Minibinder variants against the bleomycin resistance protein from Ferrovibrio

The target is the Ferrovibrio bleomycin resistance protein: MPAIAILPSANLDRTAAFYRRLGFDRQNRYPDYLVIVRDEFELHFADCSSAAPILLEPKNSMSACYFRCQDADKLHAEWQALGLPRFSAIEDRPWGLREFHFADPDGNLVRVGHQIG

The starting binder, a 94-residue minibinder, is: SEKEMRKAVKRFAKGAAKALKEEGASQKAIKKIVKDYKKRVKRIRKYSGGLDYSNFVLLFIFAVAMKKVLPEDLFKRVVRRLAADVQSGKFNHH

Predicted structure:
Amino acid sequence: MPAIAILPSANLDRTAAFYRRLGFDRQNRYPDYLVIVRDEFELHFADCSSAAPILLEPKNSMSACYFRCQDADKLHAEWQALGLPRFSAIEDRPWGLREFHFADPDGNLVRVGHQIG
Amino acid sequence: SEKEMRKAVKRFAKGAAKALKEEGASQKAIKKIVKDYKKRVKRIRKYSGGLDYSNFVLLFIFAVAMKKVLPEDLFKRVVRRLAADVQSGKFNHH
């Protein structure tokens, strides 16, 4: 089972709404925590609103996750019209993955890719 | 594992409490912060189904506890220090 990312969110409702546009329709919202799910993708978010100005500064950002999928091209095509922040081209990488990335509203970098071969 | 996660939670609290003391927080404030942090960790682990947390996630939880107790300037200094410590690997168990 792949590792499940736990990412920071300065506003859990905003995070929930952003990822719902990406098809994460199964969501469990708790007072200081959020769980969202799409197919095989599961993400957890912890509320960091108290420290967001400091912890989410670009120089302090340490949060990223990677989604291994069956068809990254399909997801790229599906999401490219949504205006996602920092939405990249899809590319083959030297380490054997075909991947792209985007940022969510809190600056978390989300990489999405599939194994070449 | 559950055992390794409990050790990580304690290790972070110990290092963060040391940082608080060195930055001038009172022993009463430190006790209050650590107690609140541990309570929040227990609650959030219940929501997550017991997932293991990184030191970065533990920092978020600890910062919420600090914000409730510390004046703003002390809070900012300690958060910045702990963020640097997490980034440099100070709290890693390896």

All structures and binding outcomes described here are computed predictions, not laboratory measurements.

If K76Y is introduced into the starting binder, predicted binding stays about the same. Lys76, in binder helix 4, rests against target Ile54, presumably through the hydrocarbon part of its side chain. Tyrosine could also offer a nonpolar surface, but its placement is too uncertain to show whether it does. The starting binder remains the working design, meaning the best so far and the one from which each candidate is made.

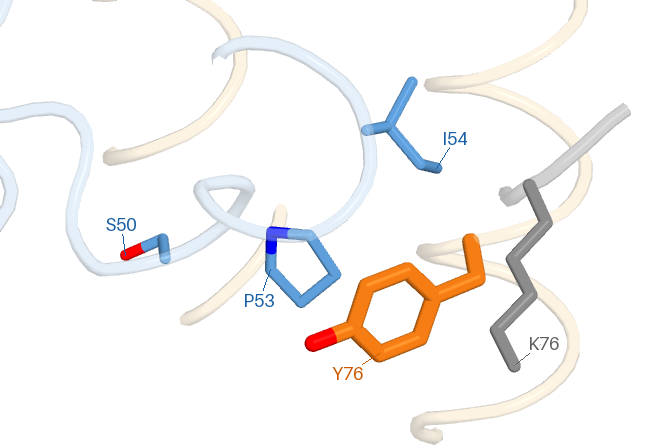
K76Y beside target Ser50, Pro53 and Ile54, with the old side chain in gray, the new one in orange and target residues in blue. Dashes in these pictures mark polar contacts in a single prediction; the text goes by what most predictions agree on, which may be fewer bonds.

The edit F75Y seems not to matter for predicted binding. Phe75, also in binder helix 4, lies against target Ser50 and Ala51. Tyrosine adds a hydroxyl to the ring and meets Ala51 and Ile54 instead, while binder Ala83 picks up a contact with target Asn60. This looks like an even exchange, and Phe75 stays.

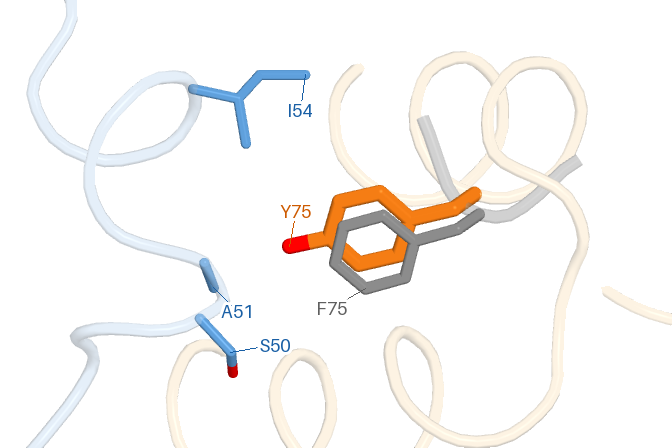
F75Y with target Ser50, Ala51 and Ile54.

The Y47D candidate is predicted to bind the target worse than the working design. Tyr47, in binder helix 2, sits against Tyr30 and Tyr33, both on target strands, whereas the aspartate cannot be placed reliably. A likely reason for the decline is that a short, charged side chain offers these rings little nonpolar surface, and it may also be repelled by nearby target Asp32. The edit is dropped.

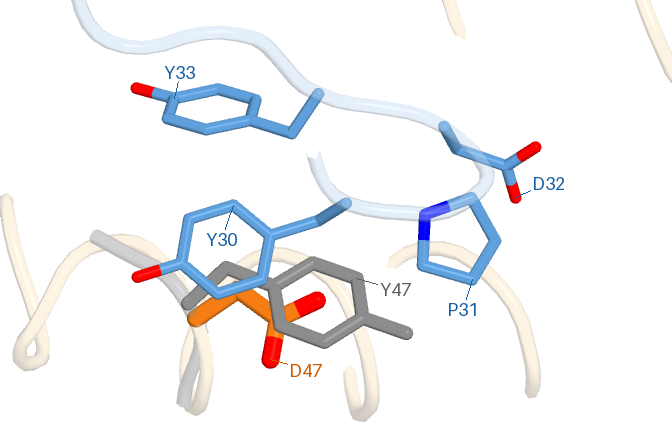
Y47D with target Tyr30, Pro31, Asp32 and Tyr33.

The takeaway for Q87W is that modelled binding holds steady. Gln87 in binder helix 4 contacts target Met62, and the much larger tryptophan does too, but binder Phe56 loses its own contact with that methionine. Any benefit of setting an aromatic ring against Met62 may be cancelled by that loss. The working design keeps Gln87.

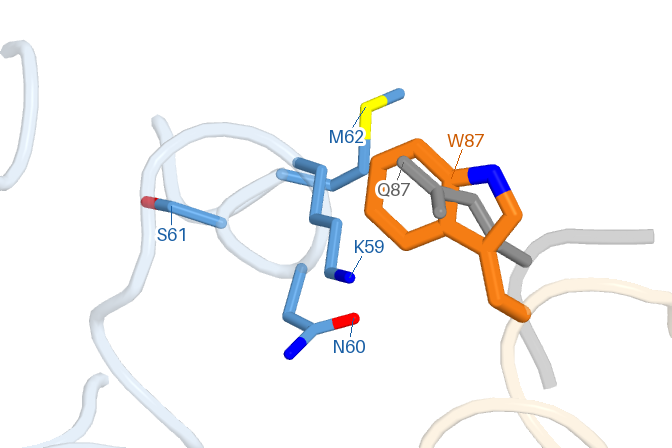
Q87W with target Lys59, Asn60, Ser61 and Met62.

Predicted binding after S48F is worse than that of the working design. The small Ser48 of binder helix 2 fits against target Tyr33, and the phenylalanine has no well-defined position. An aromatic neighbour does not guarantee room for another ring, and a plausible reading is that the helix passes too close to the target here for so much bulk. Ser48 is retained.

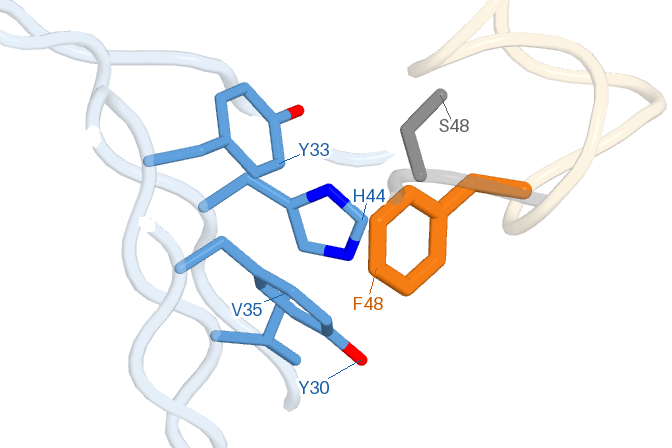
S48F with target Tyr30, Tyr33, Val35 and His44.

If the binder carries R80L, binding is expected to stay about the same. Arg80 in binder helix 4 leans on target Ile54 and forms a salt bridge with target Glu57. Leucine cannot make that charge pair, and where it settles is unclear. The level result suggests that the bridge adds little net strength, as is common for charge pairs open to water. The edit is not adopted.

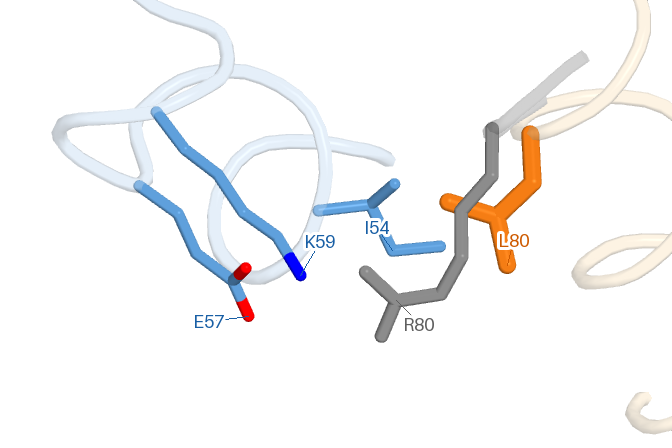
R80L with target Ile54, Glu57 and Lys59.

R43M appears to make no real difference to computed binding. Arg43 in binder helix 2 forms a salt bridge with Asp32 in a target loop, while the uncharged methionine makes no lasting contact with the target. This bridge, too, seems dispensable when removed alone. With nothing gained, the working design keeps Arg43.

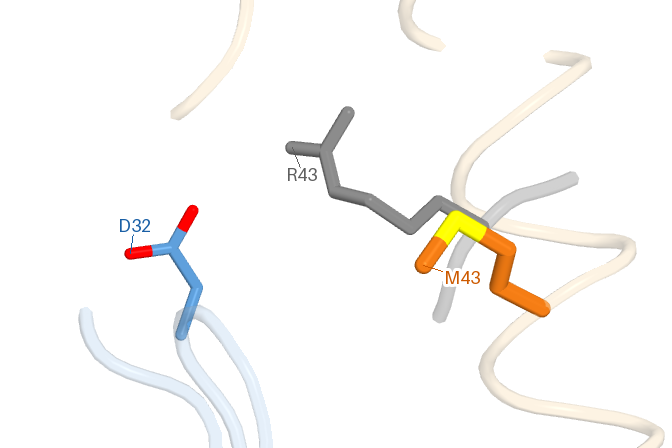
R43M with target Asp32.

The V79I candidate is predicted to bind about as well as the working design. Val79 in binder helix 4 meets Ile54 and Leu55, a hydrophobic pair on a target helix. Isoleucine keeps the branched shape, adds one carbon and touches the same residues. The patch apparently accepts the extra bulk without rewarding it, so Val79 stays.

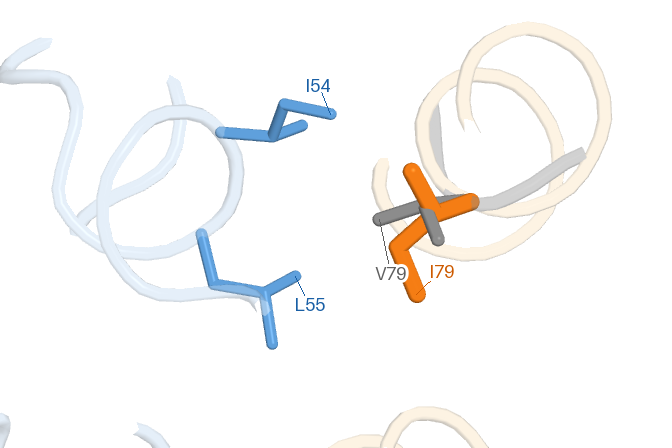
V79I with target Ile54 and Leu55.

For Y47V, the upshot is that predicted binding holds steady. Valine at binder position 47 still reaches target Tyr30 and Tyr33, as the tyrosine does. Set beside the aspartate result, this suggests that the position needs nonpolar surface to lay against the target rings, but need not be aromatic or large itself. The edit is not carried forward.

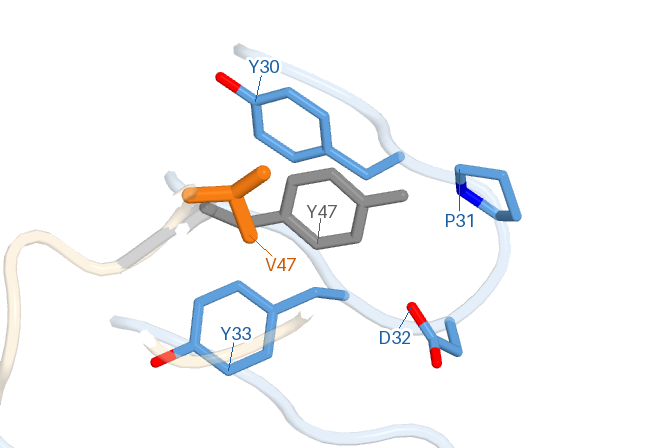
Y47V with target Tyr30, Pro31, Asp32 and Tyr33.

Modelled binding after L59M is on par with that of the working design. Leu59 in binder helix 3 lies against target Leu55, and methionine preserves the contact. The two side chains are hydrophobic and similar in volume, which probably explains why the branched one and the more flexible one serve equally. Leu59 remains.

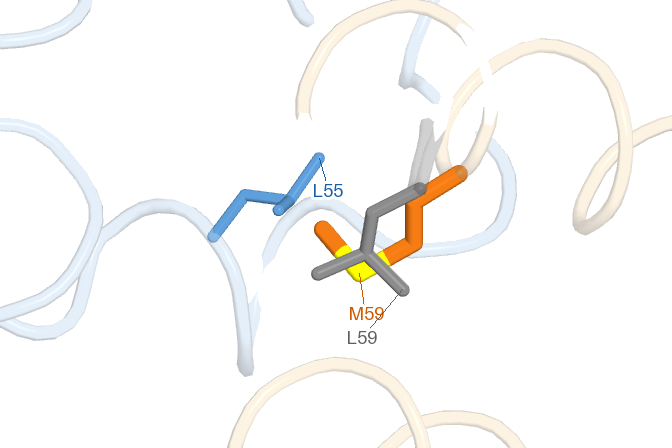
L59M with target Leu55.

If D73E is introduced, predicted binding is essentially unchanged. Position 73 is in binder helix 4, and neither aspartate nor glutamate engages the target in any consistent way. Lengthening a side chain by one carbon while keeping its charge should matter little at such a site. The working design is still the starting binder.

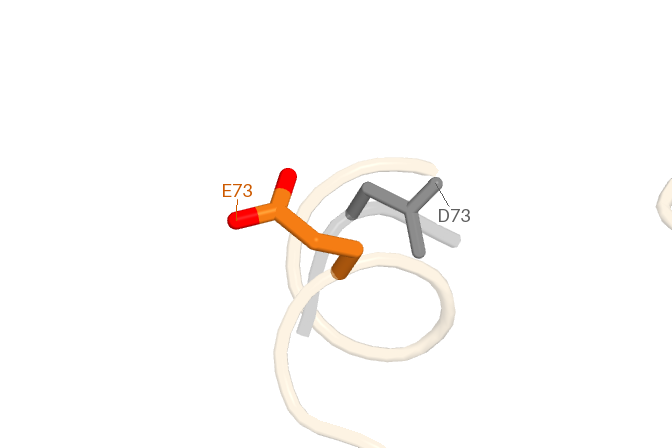
D73E, with no target residue close enough to be drawn.

The edit F60I seems to help predicted binding by a large margin. Phe60 in binder helix 3 contacts target Pro8, Cys48 and Leu55, where a strand, a loop and a helix come together. The smaller isoleucine keeps these partners. Elsewhere, binder Arg40 now lies against target Asp32 and hydrogen-bonds to the backbone of both Asp32 and Asp47, while binder Lys76 loses touch with target Ile54.

Since the partners at position 60 are unchanged, the gain probably comes from fit. A compact, branched side chain may fill this hydrophobic site better than a rigid ring, letting the binder settle so that Arg40 reaches the target backbone. F60I is carried forward into the working design.

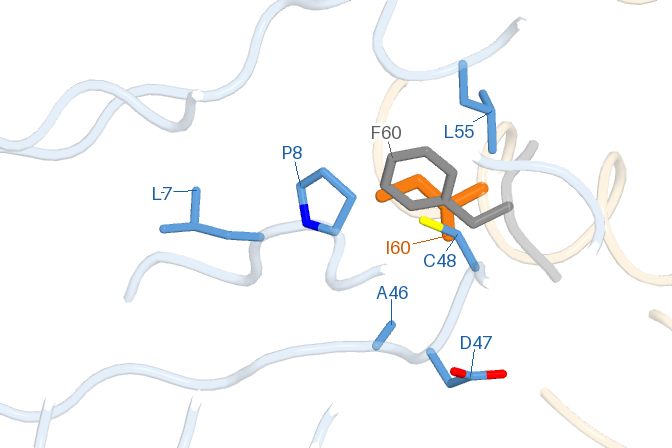
F60I with target Leu7, Pro8, Ala46, Asp47, Cys48 and Leu55.

The Y47W candidate is computed to bind about the same as the new working design. Tryptophan at binder position 47 keeps the contacts with target Tyr30 and Tyr33 and extends to Pro31. The wider coverage brings no clear benefit, consistent with a patch that is satisfied by nonpolar side chains of quite different sizes. Tyr47 stays.

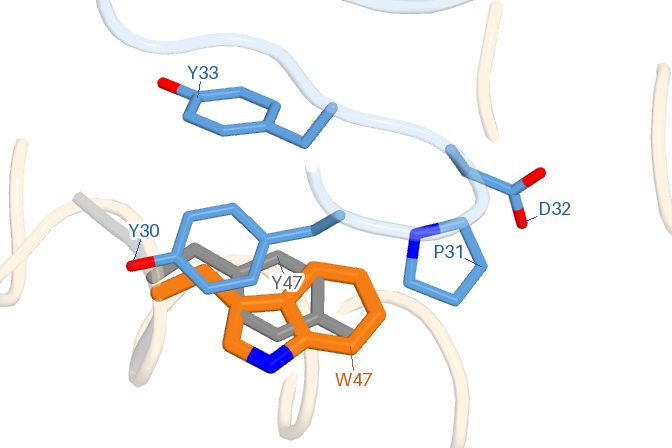
Y47W with target Tyr30, Pro31, Asp32 and Tyr33.

The takeaway for Y53L is that predicted binding improves. Tyr53, in the binder loop between helices 2 and 3, rests on Ile6 in a target strand, whereas leucine only grazes it. A reduced contact does not explain the gain. The smaller side chain may let the loop sit more comfortably, or avoid the cost of shielding a hydroxyl from water, but both ideas are conjecture. The working design now carries F60I and Y53L.

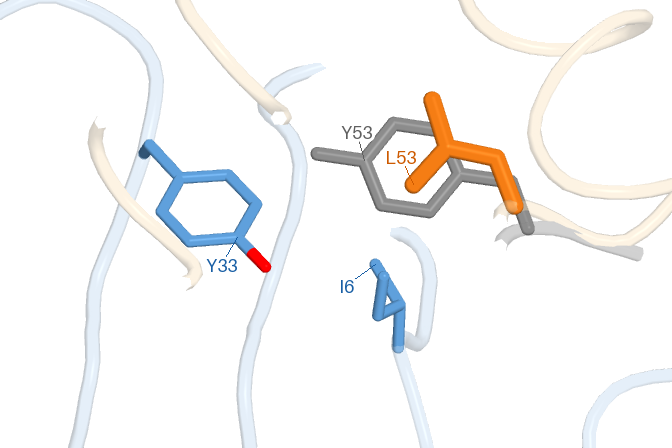
Y53L with target Ile6 and Tyr33.

Computed binding after V64A is better than that of the working design. Val64 in binder helix 3 contacts target Cys48, while alanine merely brushes Ser50. New contacts appear elsewhere: binder Ile44 with target Asp32, binder Phe56 with target Leu55, and binder Ile60 with target Ala46. Binder Arg40 loses the salt bridge it has with target Asp32 before this edit, and binder Phe75 loses a contact with target Ile54.

One interpretation is that valine props helix 3 away from the target loop around Cys48, and trimming it lets neighbouring side chains seat more fully. Alanine also favors helices more than valine does, which may contribute. V64A joins F60I and Y53L in the working design.

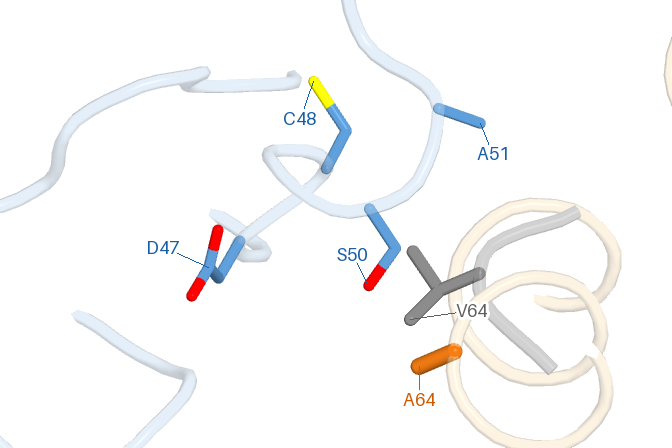
V64A with target Asp47, Cys48, Ser50 and Ala51.

If D52L is added, binding is predicted to stay about the same. Asp52, in the binder loop beside Leu53, makes only glancing contact with target Ile6, and leucine does no more. The salt bridge between binder Arg80 and target Glu57 also disappears. A hydrophobic side chain probably earns little where it buries so little target surface, and the edit is set aside.

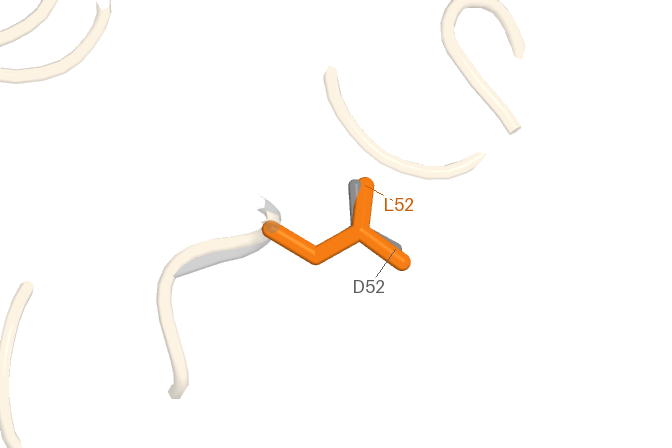
D52L, with no target residue near enough to be drawn.

D52I seems to have little effect on modelled binding. Like the aspartate it replaces, isoleucine at binder position 52 just skims target Ile6. A charged residue and two differently branched hydrophobic ones all fare alike, which suggests that this position lies at the margin of the interface. Asp52 is kept.

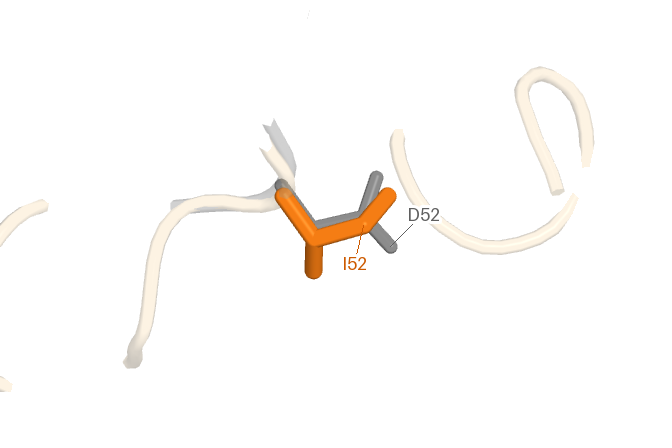
D52I, with no target residue within drawing range.

The K76I candidate is expected to bind about as well as the working design. In that design, Lys76 of binder helix 4 is again in contact with target Ile54, and isoleucine meets the same residue. Lysine, tyrosine and isoleucine each give a level result here, so the positive charge appears unimportant. The edit is not adopted.

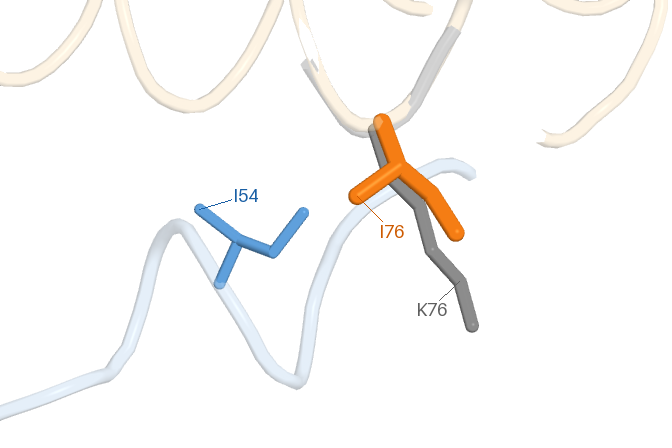
K76I with target Ile54.

The best design overall carries F60I, Y53L and V64A. It is predicted to bind far better than the starting binder, and its interface is modelled with confidence.

Its sequence is: SEKEMRKAVKRFAKGAAKALKEEGASQKAIKKIVKDYKKRVKRIRKYSGGLDLSNFVLLIIFAAAMKKVLPEDLFKRVVRRLAADVQSGKFNHH

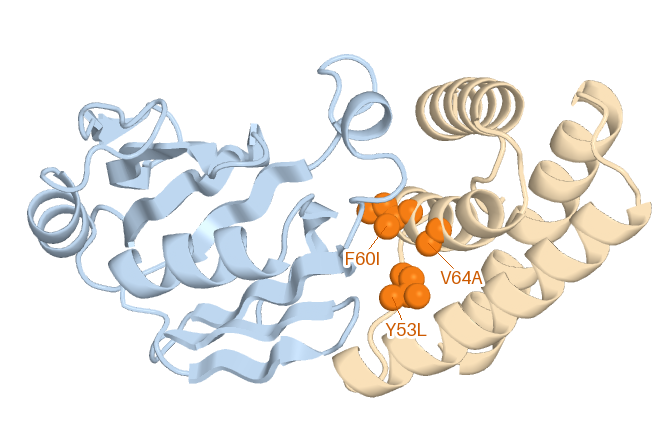
The whole final complex, with the target in pale blue, the binder in pale orange and the side chains changed by F60I, Y53L and V64A as orange spheres.

Against this target, the predictions favor a close-fitting, mostly hydrophobic face with modestly sized side chains at its centre. In binder helix 3, position 60 does much better with isoleucine than phenylalanine, and in the final complex it meets target Pro8, Ala46 and Cys48. Position 64 prefers alanine to valine beside the target loop that holds Cys48 and Ser50. Binder Phe56, Val57 and Leu59 extend this face over target Ile6, Pro8 and Leu55. In the preceding binder loop, Leu51 covers target Ile4, Ile6 and His44, and position 53 favors leucine over tyrosine. Binder positions 51, 56 and 57 are not varied, so their importance is inferred from contacts alone.

On one flank, binder helix 2 covers the target region around Tyr30 and Tyr33 with Ile44, Tyr47 and Ser48. The predictions favor nonpolar surface at position 47, where tyrosine, valine and tryptophan all serve, and the small serine at position 48. On the other flank, binder Phe75 and Val79 in helix 4 cover target Ser50, Ala51, Ile54 and Leu55, and both tolerate a similar side chain. Binder Ala83 and Gln87 meet target Asn60, with Gln87 hydrogen-bonding to its backbone. The salt bridges from binder Arg43 and Arg80 remain, though either can be given up alone at little predicted cost.

The predictions argue against aspartate at binder position 47 and a bulky ring at position 48 or 60, and they give no reward for extra hydrophobicity at positions 52, 76 or 87. Every retained edit makes a side chain smaller, so they favor refining the fit of helix 3 and its preceding loop over adding bulk around the rim.